# Editing a minibinder against a Novosphingobium MPN domain

The target is an MPN domain-containing protein from an unclassified Novosphingobium, possibly shown as just one of its domains.

Target sequence: MLAASDRQILEACGHLNEVGSMIVGARALVLASLQEAVTRTKVDPDDANFTNYLSLKLGGRPHEELHAIFVDHAGGFIAEELISIGGTGRVDAKVSVIIRRSIELAASGFYLVHNHPSKCPNPSPDDVRATRQISSVARALEIDLIDHFVIAGRRVVSMRGLDLL

Starting binder sequence: NLEEEEAEVIERIMDVIDELQRLAKRSRNGGDDARILRDIDDAVDELRSLLRRFVRIRAELAAQ

The two are predicted to dock like this:
């Protein structure tokens, strides 16, 4: 089944079907390689493979999605999970899911990642407030929110890199 | 080295994909402009070359 971003690509290229199919195939091939690289070793937010993975996976998606990437004590990848779609939903509910999954996975920490379909990667004040609330609850349980990335197209912005956390 | 070459190829592939998406949108909106179609053909040829190079690099890395 085609992903939503794949359908958008095929629609944009409609009269050039071969071009659209080639783009979808190229994206899938590169994404699979980047995913393998990110999951094989320690998650490194300064690694171009990590940021290219995030931007290729999420940068073109039509709806805001919040994902968590759970890691162990050594920073090793455990899992990546969708937390919410759309930006609706209470922060308390998101915190509850993240904490429960952290405990079930024996994760010591996690990254948050979400995309802005608007192509502006700057975190909103609401994004920062929600992130700080999630971090505060997680830290009380000795689970570390390591960073929160905002993805817009090819651009990836770190909240910690902006001194917002 | 081979890992640095892989990273450069990945970034170039992503750039060419972005260019192709822009060109395809212009072609749909602007019709049969011969310059746009030629630019599309050139970008497709580059993408094919980059993908062949990418697959070779991955095979060489897997052989290590």
């Amino acid at each position: 089944m085609l992903a939503a971003s794949d359908r958008q690509i095929l629609e944009a290229c409609g009269h050039l079907n071969e071009v659209g199919s080639m783009i979808v195939g190229a994206r899938a091939l590169v994404l699979a390689s980047l995913q393998e690289a990110v999951t094989r070793t320690k998650v490194d937010p300064d690694d171009a493979n990590f940021t290219n993975y995030l931007s290729l996976k999420l940068g073109g998606r039509p709806h805001e999605e919040l994902h968590a990437i759970f890691v162990d004590h050594a920073g090793g990848f455990i899992a990546e999970e969708l937390i919410s779609i759309g930006g609706t939903g209470r922060v308390d509910a998101k915190v509850s899911v993240i904490i429960r999954r952290s405990i079930e996975l024996a994760a010591s920490g996690f990254y948050l990642v979400h995309n802005h379909p608007s192509k502006c990667p700057n975190p909103s004040p609401d994004d920062v407030r929600a992130t700080r609330q999630i971090s505060s609850v997680a830290r009380a349980l000795e689970i570390d929110l390591i960073d929160h990335f905002v993805i817009a197209g090819r651009r990836v912005v770190s909240m910690r890199g902006l001194d917002l956390l | 080295n081979l890992e640095e070459e892989e990273a450069e190829v990945i970034e170039r592939i992503m750039d060419v994909i972005d260019e192709l998406q822009r060109l395809a949108k212009r072609s749909r909106n602007g019709g049969d402009d011969a310059r746009i179609l030629r630019d599309i053909d050139d970008a497709v040829d580059e993408l094919r070359s980059l993908l062949r190079r990418f697959v070779r690099i991955r095979a060489e890395l897997a052989a290590q």

All structures and effects on binding described here are computed, not measured.

## Design 1

Problem: What happens when I17Y + L47Y puts a tyrosine on each of the binder's two helices?

Solution: Predicted affinity falls sharply. In the parent, here the starting binder, I17 rests against target I23, and L47 against target M22 and A26. The tyrosines may be too bulky for this hydrophobic patch, but the new complex is too uncertain to read contacts from.

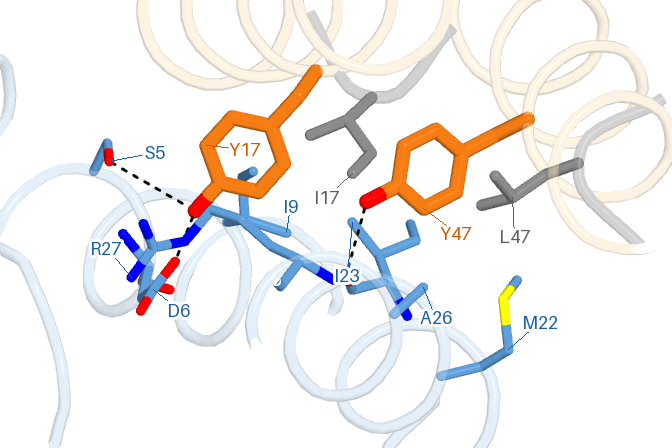
I17Y + L47Y near target M22, I23 and A26, with old side chains gray, new ones orange and target residues blue. The close-ups each come from a single predicted structure, whose polar contacts are dashed; the discussion ignores those that don't recur across predictions.

## Design 2

Problem: How does the binder fare with D15E + R48D, one edit per helix?

Solution: Computed binding goes down. Binder D15 forms a salt bridge with R154 in a target loop, which the longer glutamate only grazes. Binder R48 lies along target M22, which the short aspartate hardly reaches. Either loss could matter.

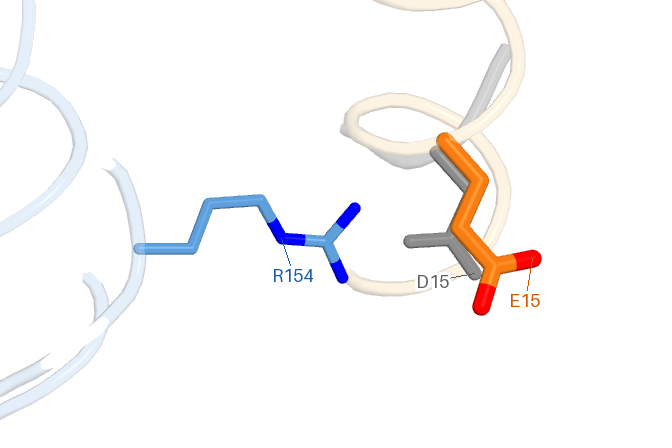
D15E beside target R154.

## Design 3

Problem: Does S27I + R28K, at the end of helix 1, help or hurt?

Solution: The calculation disfavors it. Binder S27 hydrogen-bonds to target H15, which an isoleucine side chain cannot do. Binder R28 touches that histidine and bonds to the backbone of target E11, whereas lysine keeps its charge but finds no lasting partner.

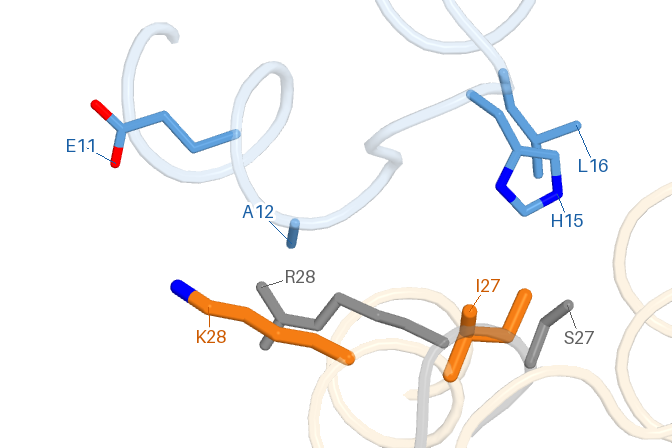
S27I + R28K near target E11, H15 and L16.

## Design 4

Problem: What comes of the conservative helix 1 pair I13L + D15E?

Solution: The design scores below the parent in the calculation. Leucine preserves the contact with target V30, though binder I10 loses it and binder Q21 gains target I9 and I23. Glutamate again fails to bridge to target R154, suggesting that length matters as well as charge.

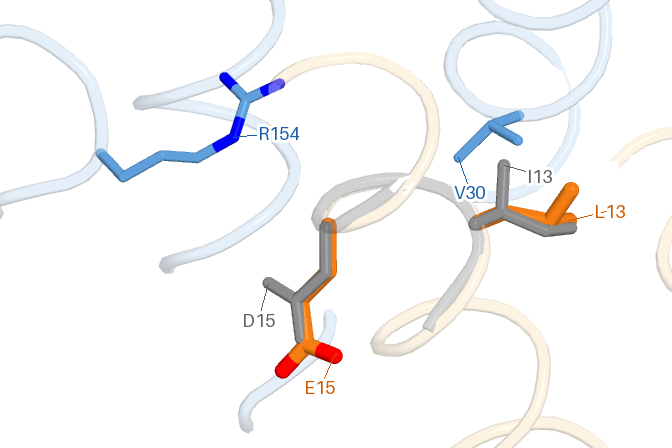
I13L + D15E with target V30 and R154.

## Design 5

Problem: A24L + V55G enlarges a helix 1 side chain and removes one from helix 2. Which way does the prediction move?

Solution: Predicted affinity rises, and this design becomes the parent. Binder A24 touches target C13, while leucine meets target L16 and V19. Binder I40 and V44 also close on target V19, and glycine gives up only a faint touch on target L29. The added hydrophobic packing plausibly outweighs the lost hydrogen bonds of binder S27 and R28.

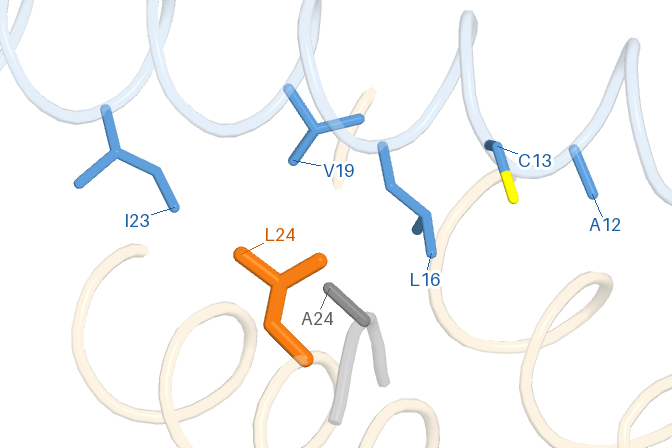
A24L among target C13, L16 and V19.

## Design 6

Problem: What does M14Y + L20M do in helix 1?

Solution: The modelled interface deteriorates badly. Binder M14 nestles against target N52, L56 and R154. Tyrosine keeps the latter two and hydrogen-bonds to target S55 and the backbone of N52 and L56. However, position 20 loses target V19 while keeping I23, and binder I17 leaves target A26. The new bonds apparently cannot offset poorer packing.

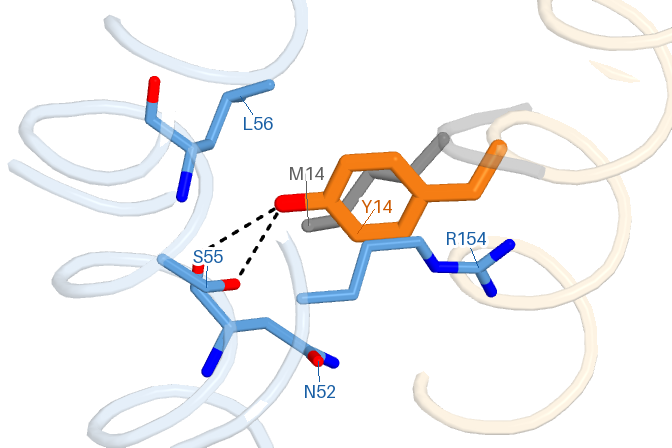
M14Y with target N52, S55, L56 and R154.

## Design 7

Problem: How do the two helices take I17E + V44F + R48I?

Solution: Computed binding goes down steeply. Binder I17 lies against target A26 and R27; glutamate loses the alanine and bonds to the arginine's backbone without forming a salt bridge. Phenylalanine retains valine's partners, target V19 and M22, but binder positions 47 and 48 both lose M22. A charge in a hydrophobic site and crowding by the ring are both plausible causes.

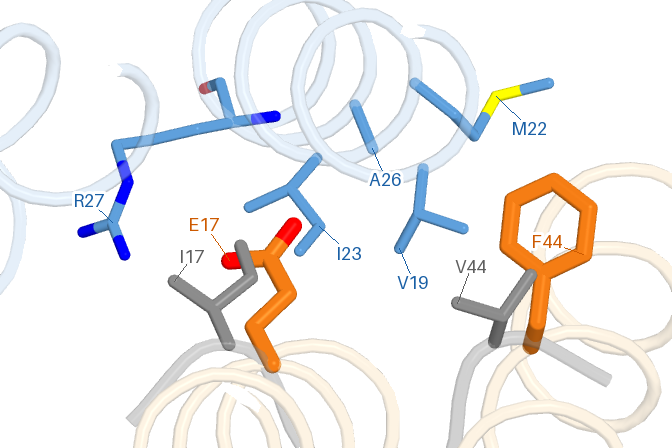
I17E + V44F near target V19, M22, A26 and R27.

## Design 8

Problem: What is the effect of E4G + R58L, near the binder's two ends?

Solution: Predicted affinity holds about level, and the parent stays. Position 4 has no stable target contact either way. Leucine, only brushing target S33, gives up the salt bridge from binder R58 to target E36 but also removes a positive charge near target R40. These effects may cancel.

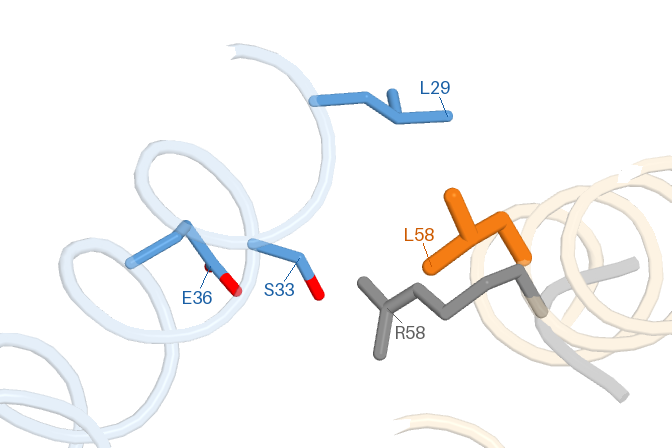
R58L near target S33 and E36.

## Design 9

Problem: I10T + V44A shrinks a side chain on each helix. What follows?

Solution: Computed binding hardly moves, so neither edit is kept. Threonine retains target L34 but loses V30, and alanine largely withdraws from target V19 and M22. Binder D41 settles against target H15. Some trimming appears tolerable here.

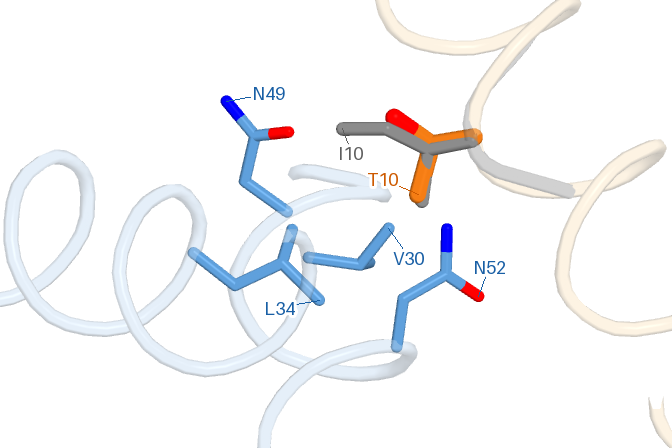
I10T near target V30 and L34.

## Design 10

Problem: Where does E11N in helix 1 lead when joined with D41I + V44L in helix 2?

Solution: The design is strongly disfavored by the calculation. Hydrogen bonds from binder E11 to target N52 and from binder D41 to target H15 both vanish: asparagine makes only glancing contact, and isoleucine none that lasts. Leucine keeps valine's contacts with target V19 and M22, so the lost bonds are the more visible suspects.

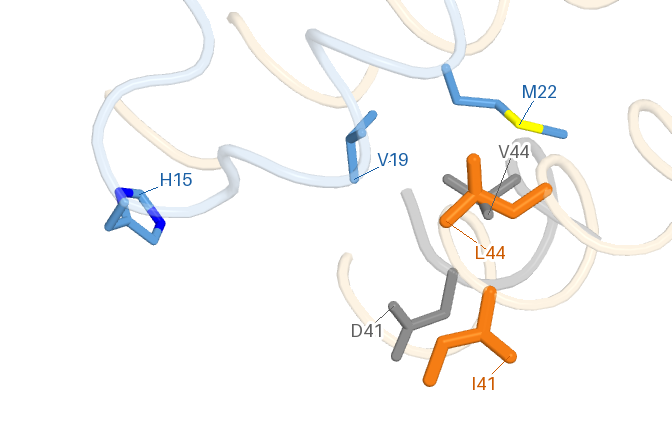
D41I + V44L with target H15, V19 and M22.

## Design 11

Problem: What about S27H + V44A, with the histidine at the end of helix 1?

Solution: The modelled interface improves, making this the new parent. Histidine leans on target L16, which serine scarcely reaches, and binder E6 gains a hydrogen bond to target S33. Alanine again loosens contact with target V19 and M22, and binder L24 loses target L16 and V19. Since V44A also appears in a neutral design, histidine may supply the gain, but it is never tried alone.

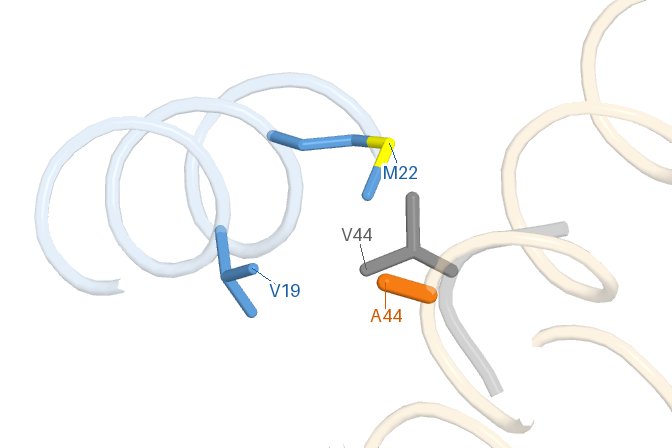
V44A beside target V19 and M22.

## Design 12

Problem: How does the middle of helix 1 respond to M14N + D15Y + D18A?

Solution: Predicted affinity falls a long way. Binder D15 and D18 both form salt bridges with target R154; tyrosine merely touches it, and alanine lets go. Asparagine loses methionine's hold on target N52 and L56, and binder E11 loses its bond to target N52. Packing gained elsewhere seems a poor substitute.

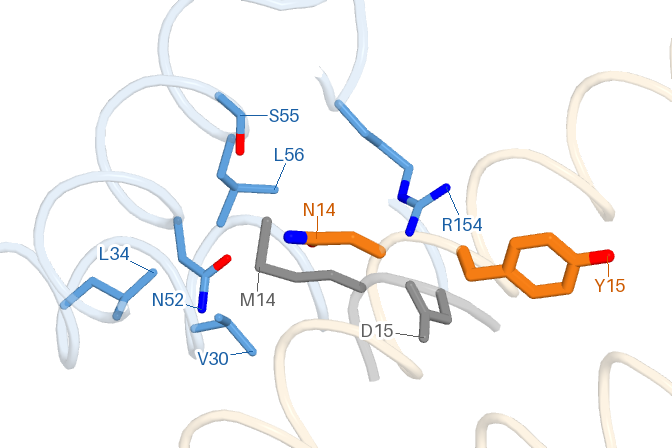
M14N + D15Y near target N52, L56 and R154.

## Design 13

Problem: What results from rearranging helix 1 charges with E6R + E8A + R22E?

Solution: The calculation rates it about even with the parent, which is retained. Like glutamate, arginine at position 6 hydrogen-bonds to target S33, and it also reaches that residue's backbone and target N49. Binder R58 loses its bridge to target E36, perhaps offsetting this. Positions 8 and 22 stay clear of the target.

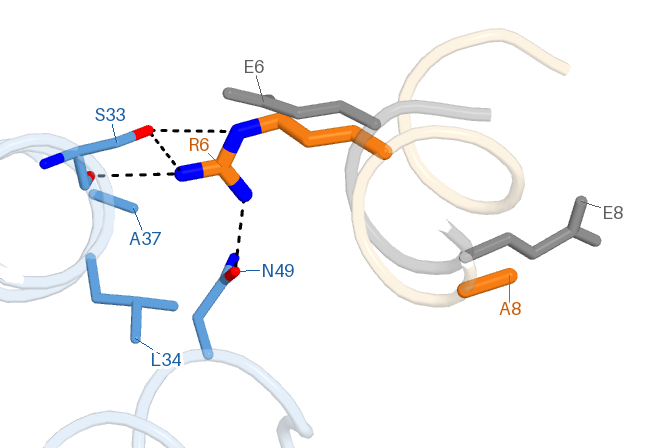
E6R + E8A near target S33 and N49.

## Design 14

Problem: I17Q + D41L makes a helix 1 position polar and a helix 2 position hydrophobic. Does the trade pay?

Solution: Computed binding goes down heavily. Glutamine bonds to the backbone of target I23 and keeps R27, but loses A26, while binder L20 leaves target V19. Leucine forfeits binder D41's bond to target H15. With every replacement at 17 or 41 landing in a much poorer design, both original residues look important.

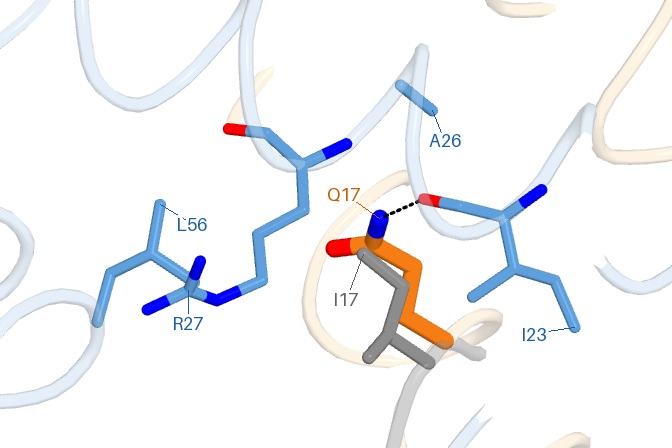
I17Q with target I23, A26 and R27.

## Design 15

Problem: What do the opposite charges of Q21D + A59R bring to helices 1 and 2?

Solution: Predicted affinity is essentially unchanged, and the edits are dropped. Binder Q21 only skims target I23, whereas aspartate forms a salt bridge with target R27. Position 59 remains out of contact. The contacts do not explain why the bridge earns nothing.

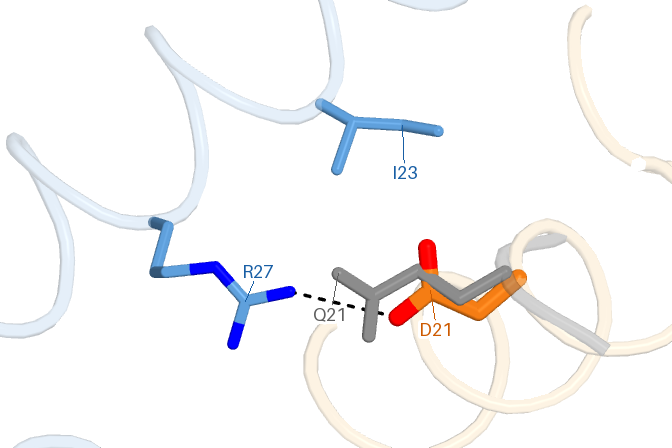
Q21D near target I23 and R27.

## Design 16

Problem: Is I10T + D18I in helix 1, with L47F in helix 2, a step forward or back?

Solution: It scores far below the parent in the calculation. Isoleucine touches target R154 but cannot replace aspartate's salt bridge. Phenylalanine adds target I23 to leucine's M22 and A26, yet binder I17 loses target A26, possibly through crowding. Threonine again loses target V30, a change tolerated in design 9, so the other edits are likelier causes.

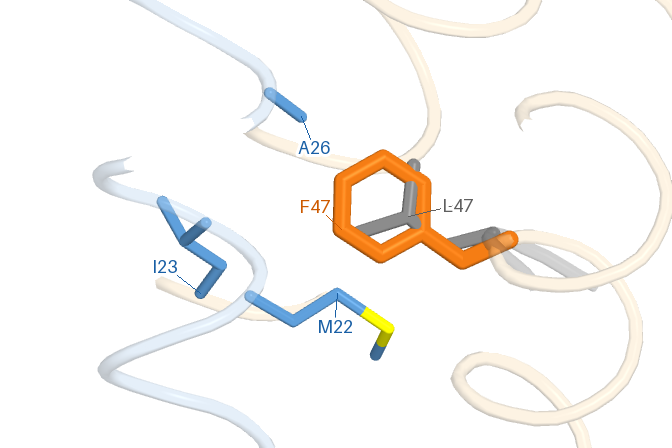
L47F against target M22, I23 and A26.

## Design 17

Problem: How does D15Q + Q21W play out along helix 1?

Solution: The modelled interface deteriorates. Tryptophan reaches a new patch at target A4, Q8, I9 and A12. Neutral glutamine at 15 abandons target R154, though binder E11 forms a bridge there, and binder D41 loses its bond to target H15. A wider footprint does not seem to compensate.

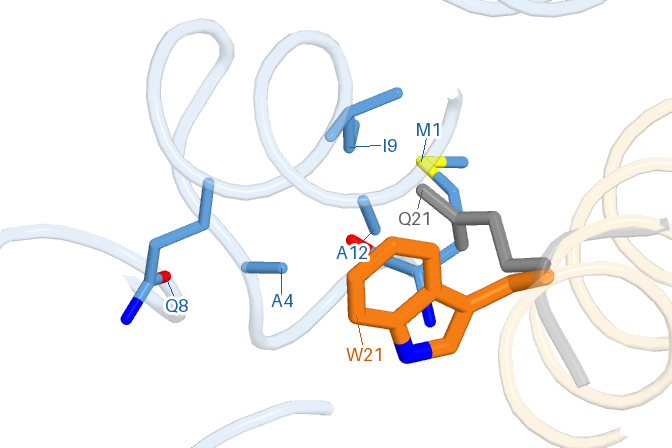
Q21W near target A4, Q8, I9 and A12, with the old binder superimposed on the new pose.

## Design 18

Problem: What happens with E11G + Q21R in helix 1 and L37G in helix 2?

Solution: Predicted affinity falls. Glycine at 11 removes the hydrogen bond to target N52, and arginine sits near the like charge of target R27. Position 37 loses a slight touch on target L16. Glycines may also destabilize the helices, so several causes are possible.

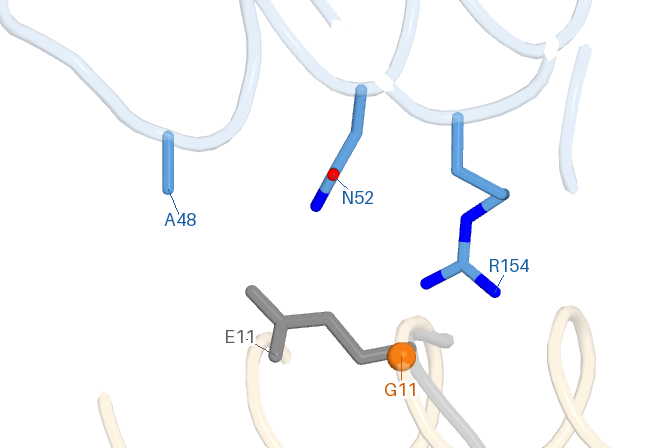
E11G near target N52 and R154.

## Design 19

Problem: What does E6R + A7V + E19R achieve in helix 1?

Solution: Computed binding goes up, and the edits are kept. Arginine at 6 keeps the bond to target S33 and adds N49. Valine lightly touches target A48, N49 and N52, where alanine has no stable contact. Binder E3 now bonds to target N49 and binder E11 sits closer against target N52, although binder R58 loses target E36. Position 19 stays off the target. Because E6R also appears in a neutral design, the gain may depend on its companions.

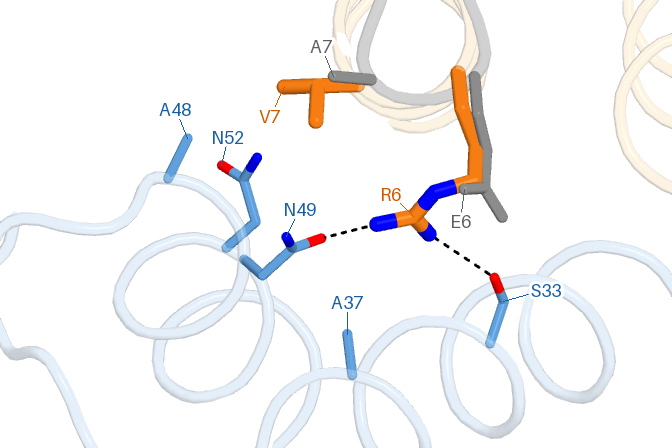
E6R + A7V with target S33, A48, N49 and N52.

## What the predictions favor

The best design overall is design 19, carrying E6R + A7V + E19R + A24L + S27H + V44A + V55G. Its modelled interface is confident, and its predicted affinity is far above that of the start.

Final binder sequence: NLEEERVEVIERIMDVIDRLQRLLKRHRNGGDDARILRDIDDAADELRSLLRRFGRIRAELAAQ

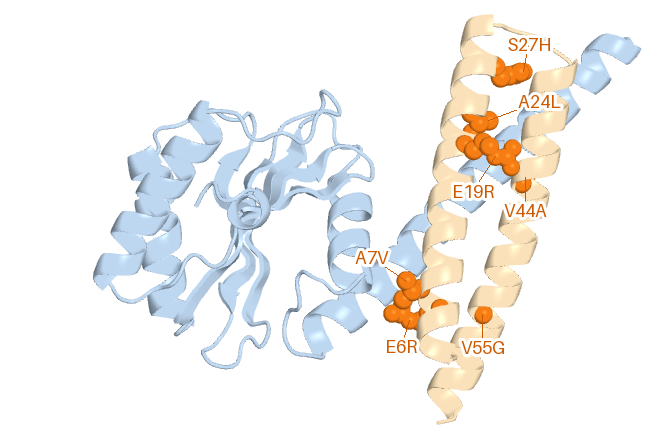
The final complex, with the target pale blue, the binder pale orange and side chains that differ from the start as orange spheres.

The predictions favor a hydrophobic face matched to the target's helices. Binder I17, L20, L47 and L51 cover target V19, M22, I23 and A26. Binder I10, I13 and F54 continue over target L29, V30 and L34, while binder M14 meets target L56. Near target L16, the favored designs introduce L24 and H27 on the binder, and a small side chain suffices at 44.

Around this face, the calculations prefer specific polar partners: aspartates at binder 15 and 18 for target R154, glutamate at 11 for target N52, and aspartate at 41 for target H15. Arginine at 6 suits target S33 and N49, though it has no proven benefit alone.

The predictions argue against losing those acidic side chains, even by lengthening binder D15 to glutamate. They also disfavor designs with polar residues at 17, aromatic rings at 14, 17, 44 or 47, or a positive charge at 21 beside target R27. Since edits always come in groups, these preferences are inferences, strongest where they recur.